Fitting an antibody to the active site of a thioredoxin

The surface around the active site of this thioredoxin from Actinomycetes poses a mixed chemical problem. Acidic side chains lie near an arginine, with a tryptophan, a proline and leucines alongside. A binder has to cover nonpolar surface while compensating any charges it pulls out of water.

The target sequence: MSNARDVTAETFDTEVLQSSKPVVVDFWADWCRPCLAFAPILDQLASDHSDKINLVKVDTEAEPQLAAKYGIMALPTLKVFVNGEVVNSLSGLRSKAALETELAGILS

The starting antibody Fv, with heavy (HC) and light (LC) variable domains: VH: EVQLLESGGGLVQPGGSLRLSCAASGFTPNIYSDSWVRQAPGKGLEWVSAIFWRGGSTYYADSVKGRFTISRDNSKNTLYLQMNSLRDEDTAVYYCAKEYIYDGKYALSDWGQGTLVTVSS VL: DIQMTQSPSSLSASVGDRVTITCQASQDIYKFVNWYQQRPGKAPKLLIFEASKLHTGVPSRFSGSGSGTDFTFTISSLQPEDIATYYCQQNPGATLTFGQGTKLEIK

Backbone model:
Amino acid sequence: MSNARDVTAETFDTEVLQSSKPVVVDFWADWCRPCLAFAPILDQLASDHSDKINLVKVDTEAEPQLAAKYGIMALPTLKVFVNGEVVNSLSGLRSKAALETELAGILS
Amino acid sequence: EVQLLESGGGLVQPGGSLRLSCAASGFTPNIYSDSWVRQAPGKGLEWVSAIFWRGGSTYYADSVKGRFTISRDNSKNTLYLQMNSLRDEDTAVYYCAKEYIYDGKYALSDWGQGTLVTVSS
Amino acid sequence: DIQMTQSPSSLSASVGDRVTITCQASQDIYKFVNWYQQRPGKAPKLLIFEASKLHTGVPSRFSGSGSGTDFTFTISSLQPEDIATYYCQQNPGATLTFGQGTKLEIK
């Protein structure tokens, strides 16, 4: 399972919207086996870029209204927040190298 | 290495109830979920319900939602399916199956031999 | 729910033939498909996981391939003991939907 901090509707504002660093939000569910395969990839990304990004996760089964608010239509989905705004939305399982390319704007 | 034995099947009238059990022998590391899968006579496999090892969350097929309840007693290493408000279409052989993590991959690799539930007048 | 469309529904072949069964998912499921064998009167048995990986003890004549939405299951040289119904199964979804099955008979 991921080492990322669990975020709920109650903590989302503080952990995501008010963060001084870009936040990569991993929307997942325990039945989503691709999500679970993605978790170690995201942990490595966050570890390698710890000075640049925070990684958190949202359980869409526990937080359905939060998932709906951000238009989560498929899992896994990453939403990237900078200064409280979604600047990127990435749907689907992919490699660390692909993520680094897609997120280069916040990792460099 | 793990043996699964279902019990509790039988003949029941529509609207009745049954509780199925699936006793597991042995310790099962790397377990992800337990499932019930059913097969009506002459038909294909239909997934019914799962309970996840971590956190204990439960999921159901729409056809049984609200009528069936999956549960697990870890002290007895036993999976249960409480079936209420049974209908003719619930007639099937019910299998329990364990889903393991194989090097980050998931599959139902241990199956019981099934228990027959017949719902008829 | 992710639908799995399995083809053909039944198949007759001779011992030694190469047998191919296909499965199509209603959406991209990457490689998250498993294949099961069910001999008459028996419980299902896992053959292949993650589209192409053989489960322990499964003979090498069984194989699988594909990614995305199109998946193939192959028996390279059919044996008499391969009389069974074969099912694909998706597991990215909240429900673990099976294909409708392919009944394999020996001519």
């Amino acid at each position: 399972m991921s080492n990322a901090r669990d975020v709920t509707a109650e903590t989302f504002d503080t952990e995501v919207l008010q963060s001084s660093k870009p936040v990569v939000v991993d929307f997942w569910a325990d039945w989503c086996r691709p999500c679970l395969a993605f978790a170690p990839i995201l942990d490595q990304l966050a570890s390698d870029h710890s000075d640049k990004i925070n990684l958190v996760k949202v359980d869409t089964e526990a937080e359905p209204q939060l998932a709906a608010k951000y238009g989560i239509m498929a899992l896994p989905t990453l939403k990237v927040f900078v200064n409280g705004e979604v600047v990127n939305s990435l749907s689907g399982l992919r490699s660390k190298a692909a993520l680094e390319t897609e997120l280069a704007g916040i990792l460099s | 290495e793990v043996q699964l034995l279902e019990s509790g099947g039988g003949l029941v009238q529509p609207g009745g109830s049954l509780r199925l059990s699936c006793a597991a022998s042995g310790f099962t590391p790397n377990i992800y979920s337990d499932s019930w899968v059913r097969q009506a006579p002459g038909k294909g496999l239909e997934w019914v319900s799962a309970i996840f090892w971590r956190g204990g969350s439960t999921y159901y097929a729409d056809s049984v939602k609200g009528r069936f309840t999956i549960s697990r007693d870890n002290s007895k290493n036993t999976l249960y399916l409480q079936m209420n408000s049974l209908r003719d279409e619930d007639t099937a052989v019910y299998y329990c199956a364990k889903e393991y993590i194989y090097d980050g991959k998931y599959a139902l690799s241990d199956w019981g031999q099934g228990t027959l539930v017949t719902v008829s007048s | 729910d992710i639908q799995m469309t399995q083809s053909p529904s039944s198949l007759s072949a001779s011992v030694g033939d190469r047998v191919t069964i296909t499965c199509q998912a209603s959406q991209d499921i990457y490689k998250f498909v498993n294949w099961y064998q069910q001999r008459p009167g028996k419980a299902p048995k896992l053959l292949i996981f993650e589209a192409s990986k053989l489960h322990t003890g499964v003979p090498s004549r069984f194989s699988g391939s594909g990614s995305g939405t199109d998946f193939t299951f192959t028996i390279s040289s059919l044996q008499p003991e391969d009389i069974a119904t074969y099912y694909c199964q998706q597991n990215p979804g909240a429900t673990l939907t099976f294909g409708q099955g392919t009944k394999l008979e020996i001519k």

Numbering runs sequentially along each chain; binder residues carry HC or LC, and unprefixed residues belong to the target. All structures and binding outcomes here are computed, and none has been measured.

In the starting model, HC F52, HC S57 and HC Y59 gather around the target loop residue D30, while LC A94 rests against W31. On the adjoining helix, R33 forms a salt bridge with HC E99 and is surrounded by HC Y32, HC Y106, LC F32 and LC N91. Each mutant is compared with the template it is made from, the best design so far.

The first mutant combines HC Y106D and LC N91Q, and predicted affinity falls sharply. In the template, the CDR-H3 tyrosine lies against R33 and L36, and the CDR-L3 asparagine hydrogen-bonds to R33 through its backbone. The mutant cannot be placed reliably on the target. Aspartate might seem a natural partner for arginine, but it probably cannot replace the ring's broad surface.

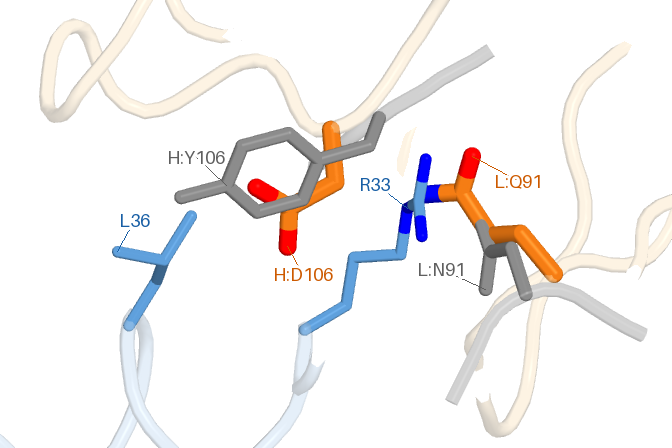
HC Y106D and LC N91Q beside R33 and L36, with old side chains in gray, new ones in orange and target residues in blue. Only one of the repeated predictions is pictured each time, with dashes for its possible hydrogen bonds; the discussion ignores those that don't recur across predictions.

HC S33N with LC A94G gives a large predicted loss. The CDR-H1 serine only grazes R33, while the alanine sits against W31. No dependable binding geometry emerges, so the cause is uncertain: glycine removes a methyl group and may loosen CDR-L3, and asparagine may crowd its surroundings.

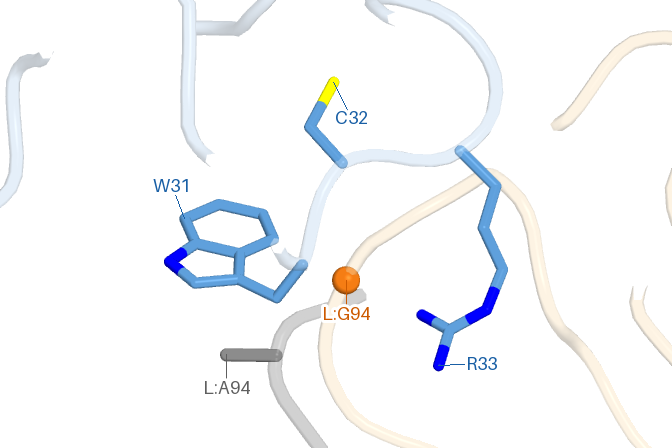
LC A94G near W31, C32 and R33, with the mutant laid onto the template's pose.

Together, HC Y32A, HC F52Y and HC Y59P are strongly disfavored by the calculation. The original rings collectively cover D30, W31, R33, L36 and E61, and both tyrosines hydrogen-bond to D30. The mutant's placement is uncertain. Lost packing or proline's backbone restriction could be responsible, but no single mutation can be blamed.

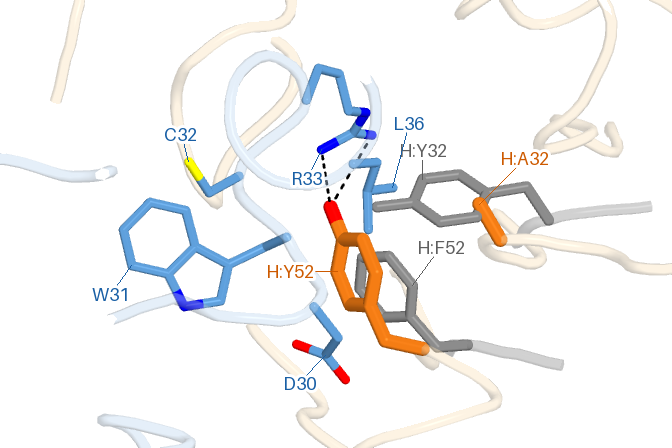
HC F52Y and HC Y32A with D30, W31, R33 and L36.

With HC S57R and HC Y106F, predicted affinity rises. The CDR-H2 serine offers D30 a hydrogen bond, whereas arginine forms salt bridges with D30 and D59 and lies against E61. Phenylalanine keeps the tyrosine's contacts with R33 and L36. A long, positive side chain reaching into an acidic patch is the likelier explanation, although the mutations are not tested separately. This mutant becomes the template.

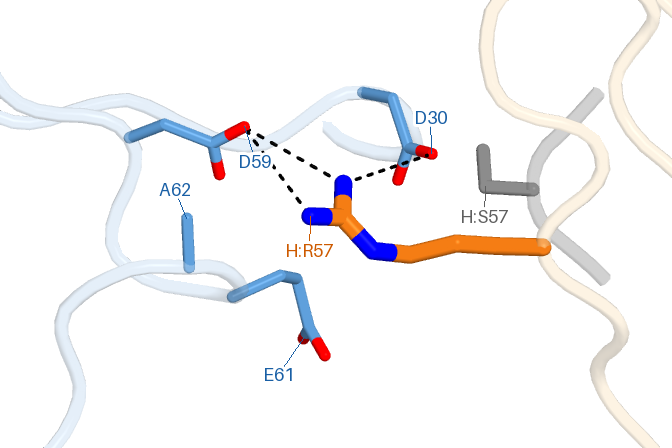
HC S57R with D30, D59, E61 and A62.

Next come HC E99N and LC L96K, and the modelled interface deteriorates badly. Asparagine removes the CDR-H3 charge that pairs with R33, while lysine puts a positive charge where leucine brushes that same arginine. The model finds no convincing arrangement, plausibly because both changes make the site less welcoming to a cation.

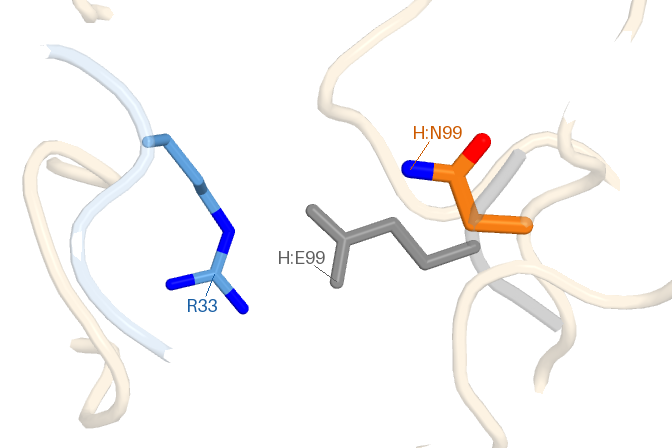
HC E99N and R33, with the mutant laid onto the template's pose.

Pairing HC G104S with LC N91P brings a predicted loss. The glycine's faint contact with A37 disappears, but proline preserves the packing and backbone hydrogen bond to R33, and HC F52 gains contact with that arginine. These contacts do not explain the decline.

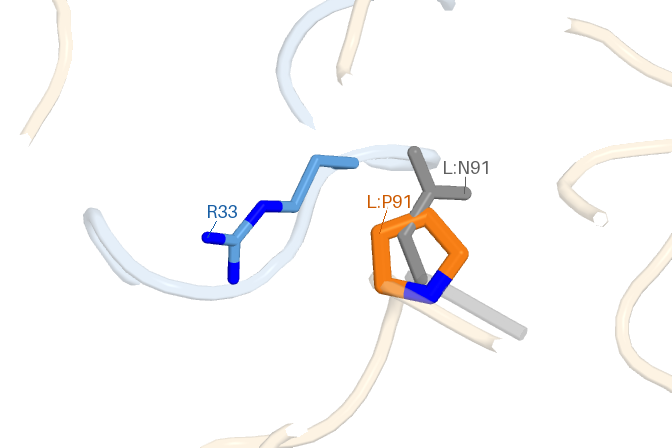
LC N91P beside R33.

HC F52L plus LC P92S leaves predicted affinity about unchanged. Leucine retains the phenylalanine's contact with D30 but gives up W31, and serine only skims the stretch from W31 to P34, where proline sits against P34. Elsewhere, HC R57 gains packing against D30 and LC N91 loses its hydrogen bond to R33. The changes appear tolerated together, but the template stays as it is.

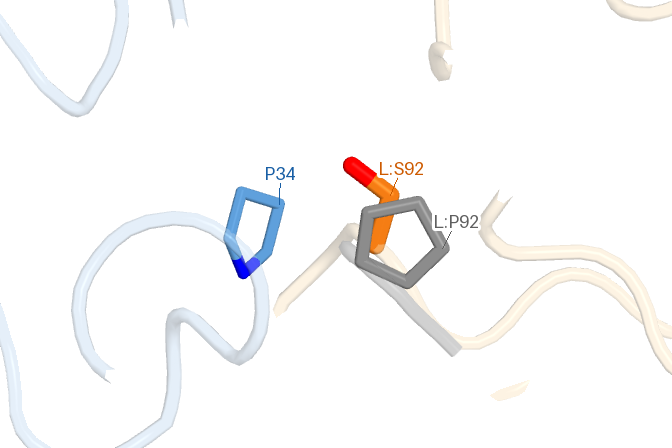
LC P92S beside P34.

For HC Y32A with LC F32Y, the result is a steep predicted loss. Alanine strips away a ring that touches R33 and L36 and a hydrogen bond to the D30 backbone. The CDR-L1 change adds a hydroxyl to a ring nestled against R33, P34 and L93, where it might be costly to bury. With no trustworthy model of the complex, either remains a possible cause.

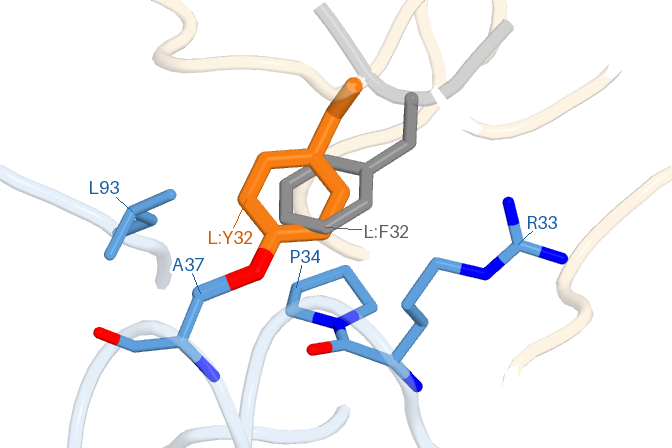
LC F32Y with R33, P34, A37 and L93.

The combination of HC Y59N, LC Y30T and LC G93M is disfavored by the calculation. Asparagine hardly reaches W31 and loses the tyrosine's contacts with D30 and E61. Threonine gives up the other tyrosine's hold on P34, G92 and L93, while methionine keeps glycine's backbone hydrogen bond to R33. Shrinking the aromatic side chains probably leaves too much target surface uncovered.

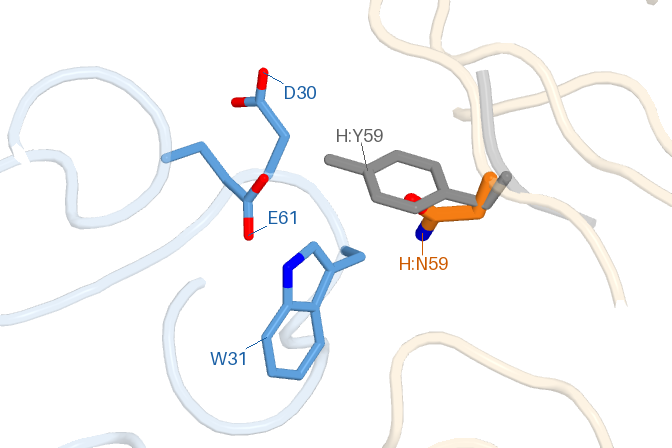
HC Y59N with D30, W31 and E61.

After HC G55K and LC A94L, the modelled interface improves. The CDR-H2 glycine has no lasting target contact, but lysine reaches D59 to form a salt bridge. Leucine takes over from alanine against W31, and LC G93 loses its hydrogen bond to R33. Extra charge pairing, a larger nonpolar side chain or both may outweigh that loss. Both mutations enter the template.

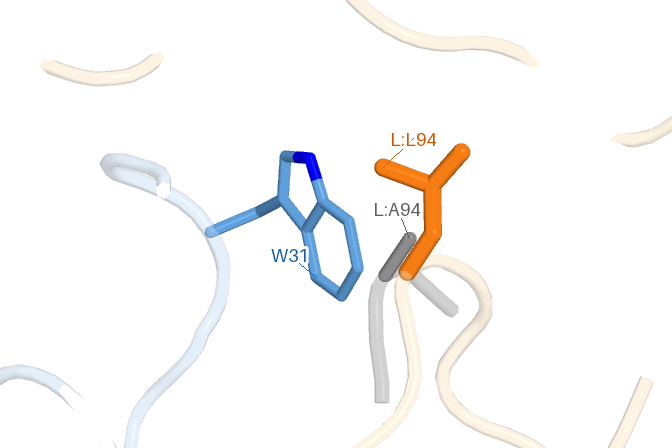
LC A94L beside W31.

Introducing HC Y32R and HC R57P makes predicted affinity fall a long way. Proline cannot supply the salt bridges from HC R57 to D30 and D59, and the new arginine replaces a ring touching D30, R33 and L36. Repulsion from R33 could add to the cost, though the mutant's position is too uncertain to tell.

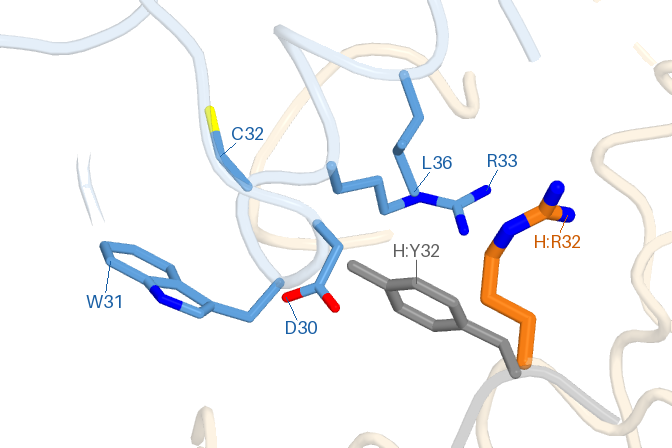
HC Y32R with D30, W31, R33 and L36.

HC Y59S and LC L94F produce a large predicted loss. Phenylalanine extends the leucine's contact with W31 to C32 and P34, and its backbone hydrogen-bonds to R33. Serine, however, abandons the tyrosine's packing against W31 and its hydrogen bonds to D30 and E61. HC Y32 and HC F52 also stop packing against D30, and HC R57 loses its bridge to D59. The added light-chain contacts apparently cannot offset these heavy-chain losses.

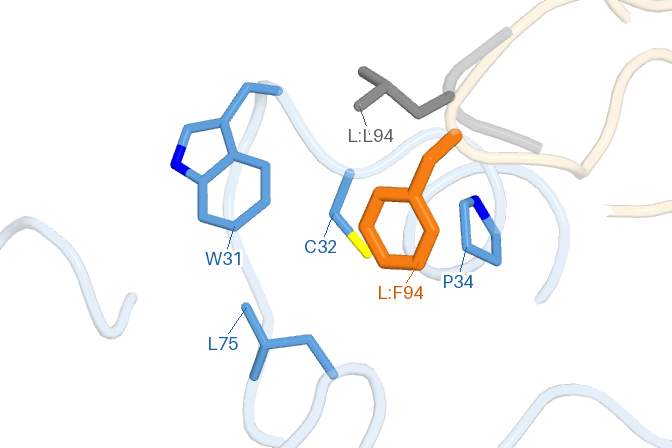
LC L94F with W31, C32, P34 and L75, with the template laid onto the mutant's pose.

When HC Y59V accompanies HC F106N, the modelled interface deteriorates severely. Valine maintains none of the tyrosine's contacts, and asparagine keeps R33 but loses the phenylalanine's contact with L36. LC Y30 picks up P34, which seems too little to make up for the missing rings.

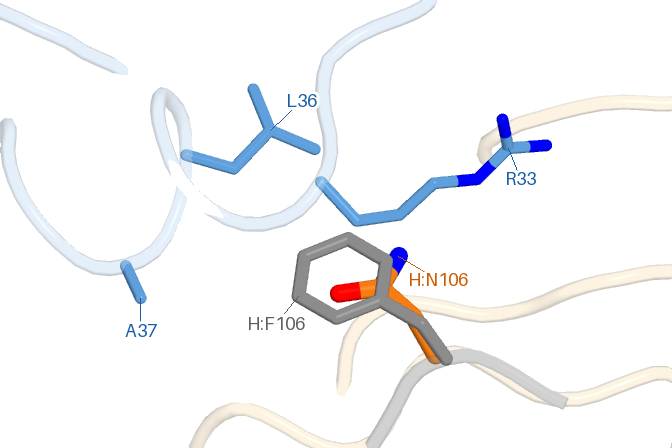
HC F106N with R33, L36 and A37.

HC Y32L, LC L94A and LC T95H together yield a predicted gain. The new leucine keeps only L36 among the tyrosine's partners, the restored alanine still meets W31, and histidine, like the threonine before it, makes no persistent target contact. Elsewhere, HC R54 gains salt bridges to D30 and D59, and HC F52 reaches R33. The smaller CDR-H1 side chain may let CDR-H2 settle differently, though its effect is not isolated. All three mutations are carried forward.

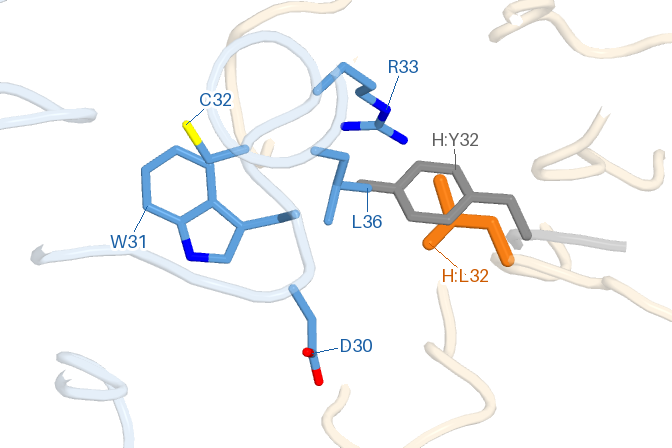
HC Y32L with D30, W31, R33 and L36.

HC F52K with HC Y59E is heavily disfavored by the calculation. Lysine still lies against D30 and W31 and hydrogen-bonds to the D30 backbone, but it brings a positive charge close to R33. Glutamate scarcely touches W31 and loses the tyrosine's hydrogen bond to E61, while HC R54 loses its salt bridges. Each new charge probably sits too near a like charge on the target.

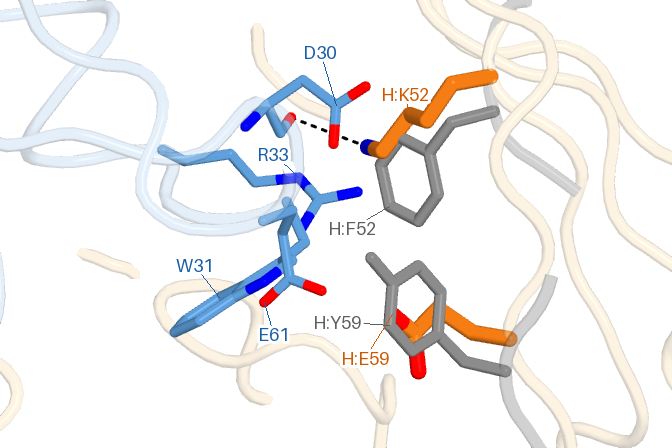
HC F52K and HC Y59E with D30, W31, R33 and E61.

The best design overall carries HC Y32L, HC G55K, HC S57R, HC Y106F and LC T95H, and its predicted affinity is far above that of the start.

Its sequence: VH: EVQLLESGGGLVQPGGSLRLSCAASGFTPNILSDSWVRQAPGKGLEWVSAIFWRKGRTYYADSVKGRFTISRDNSKNTLYLQMNSLRDEDTAVYYCAKEYIYDGKFALSDWGQGTLVTVSS VL: DIQMTQSPSSLSASVGDRVTITCQASQDIYKFVNWYQQRPGKAPKLLIFEASKLHTGVPSRFSGSGSGTDFTFTISSLQPEDIATYYCQQNPGAHLTFGQGTKLEIK

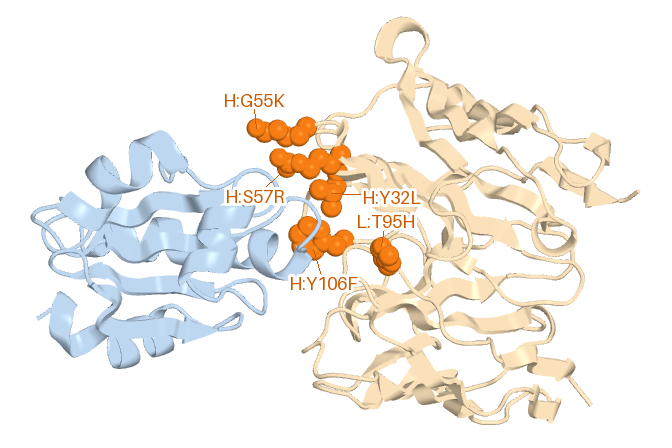
The final complex, with the target in pale blue, the binder in pale orange and side chains that differ from the start as orange spheres.

The predictions favor a binder that treats the target's opposite charges separately. The acidic patch at D30 and D59 suits long, positive side chains, supplied by HC R54 and HC R57; HC K55 is retained, but its salt bridge is absent from the final interface. R33 suits an acidic partner at HC E99, backbone hydrogen bonds from LC N91 and LC G93, and uncharged rings at HC F52, HC F106 and LC F32.

Around these charges, the favored design covers W31 with HC Y59 and LC A94, L36 with HC L32 and HC I101, P34 with LC P92, and L93 with LC Y30. HC Y59 looks especially worth keeping, since every mutant replacing it fares worse, although each also carries other mutations. Alanine and leucine both appear in favored designs at LC 94, as do tyrosine and leucine at HC 32. The predictions argue against placing positive charge beside R33, removing its acidic partner, or trading the interface's aromatic rings for short side chains.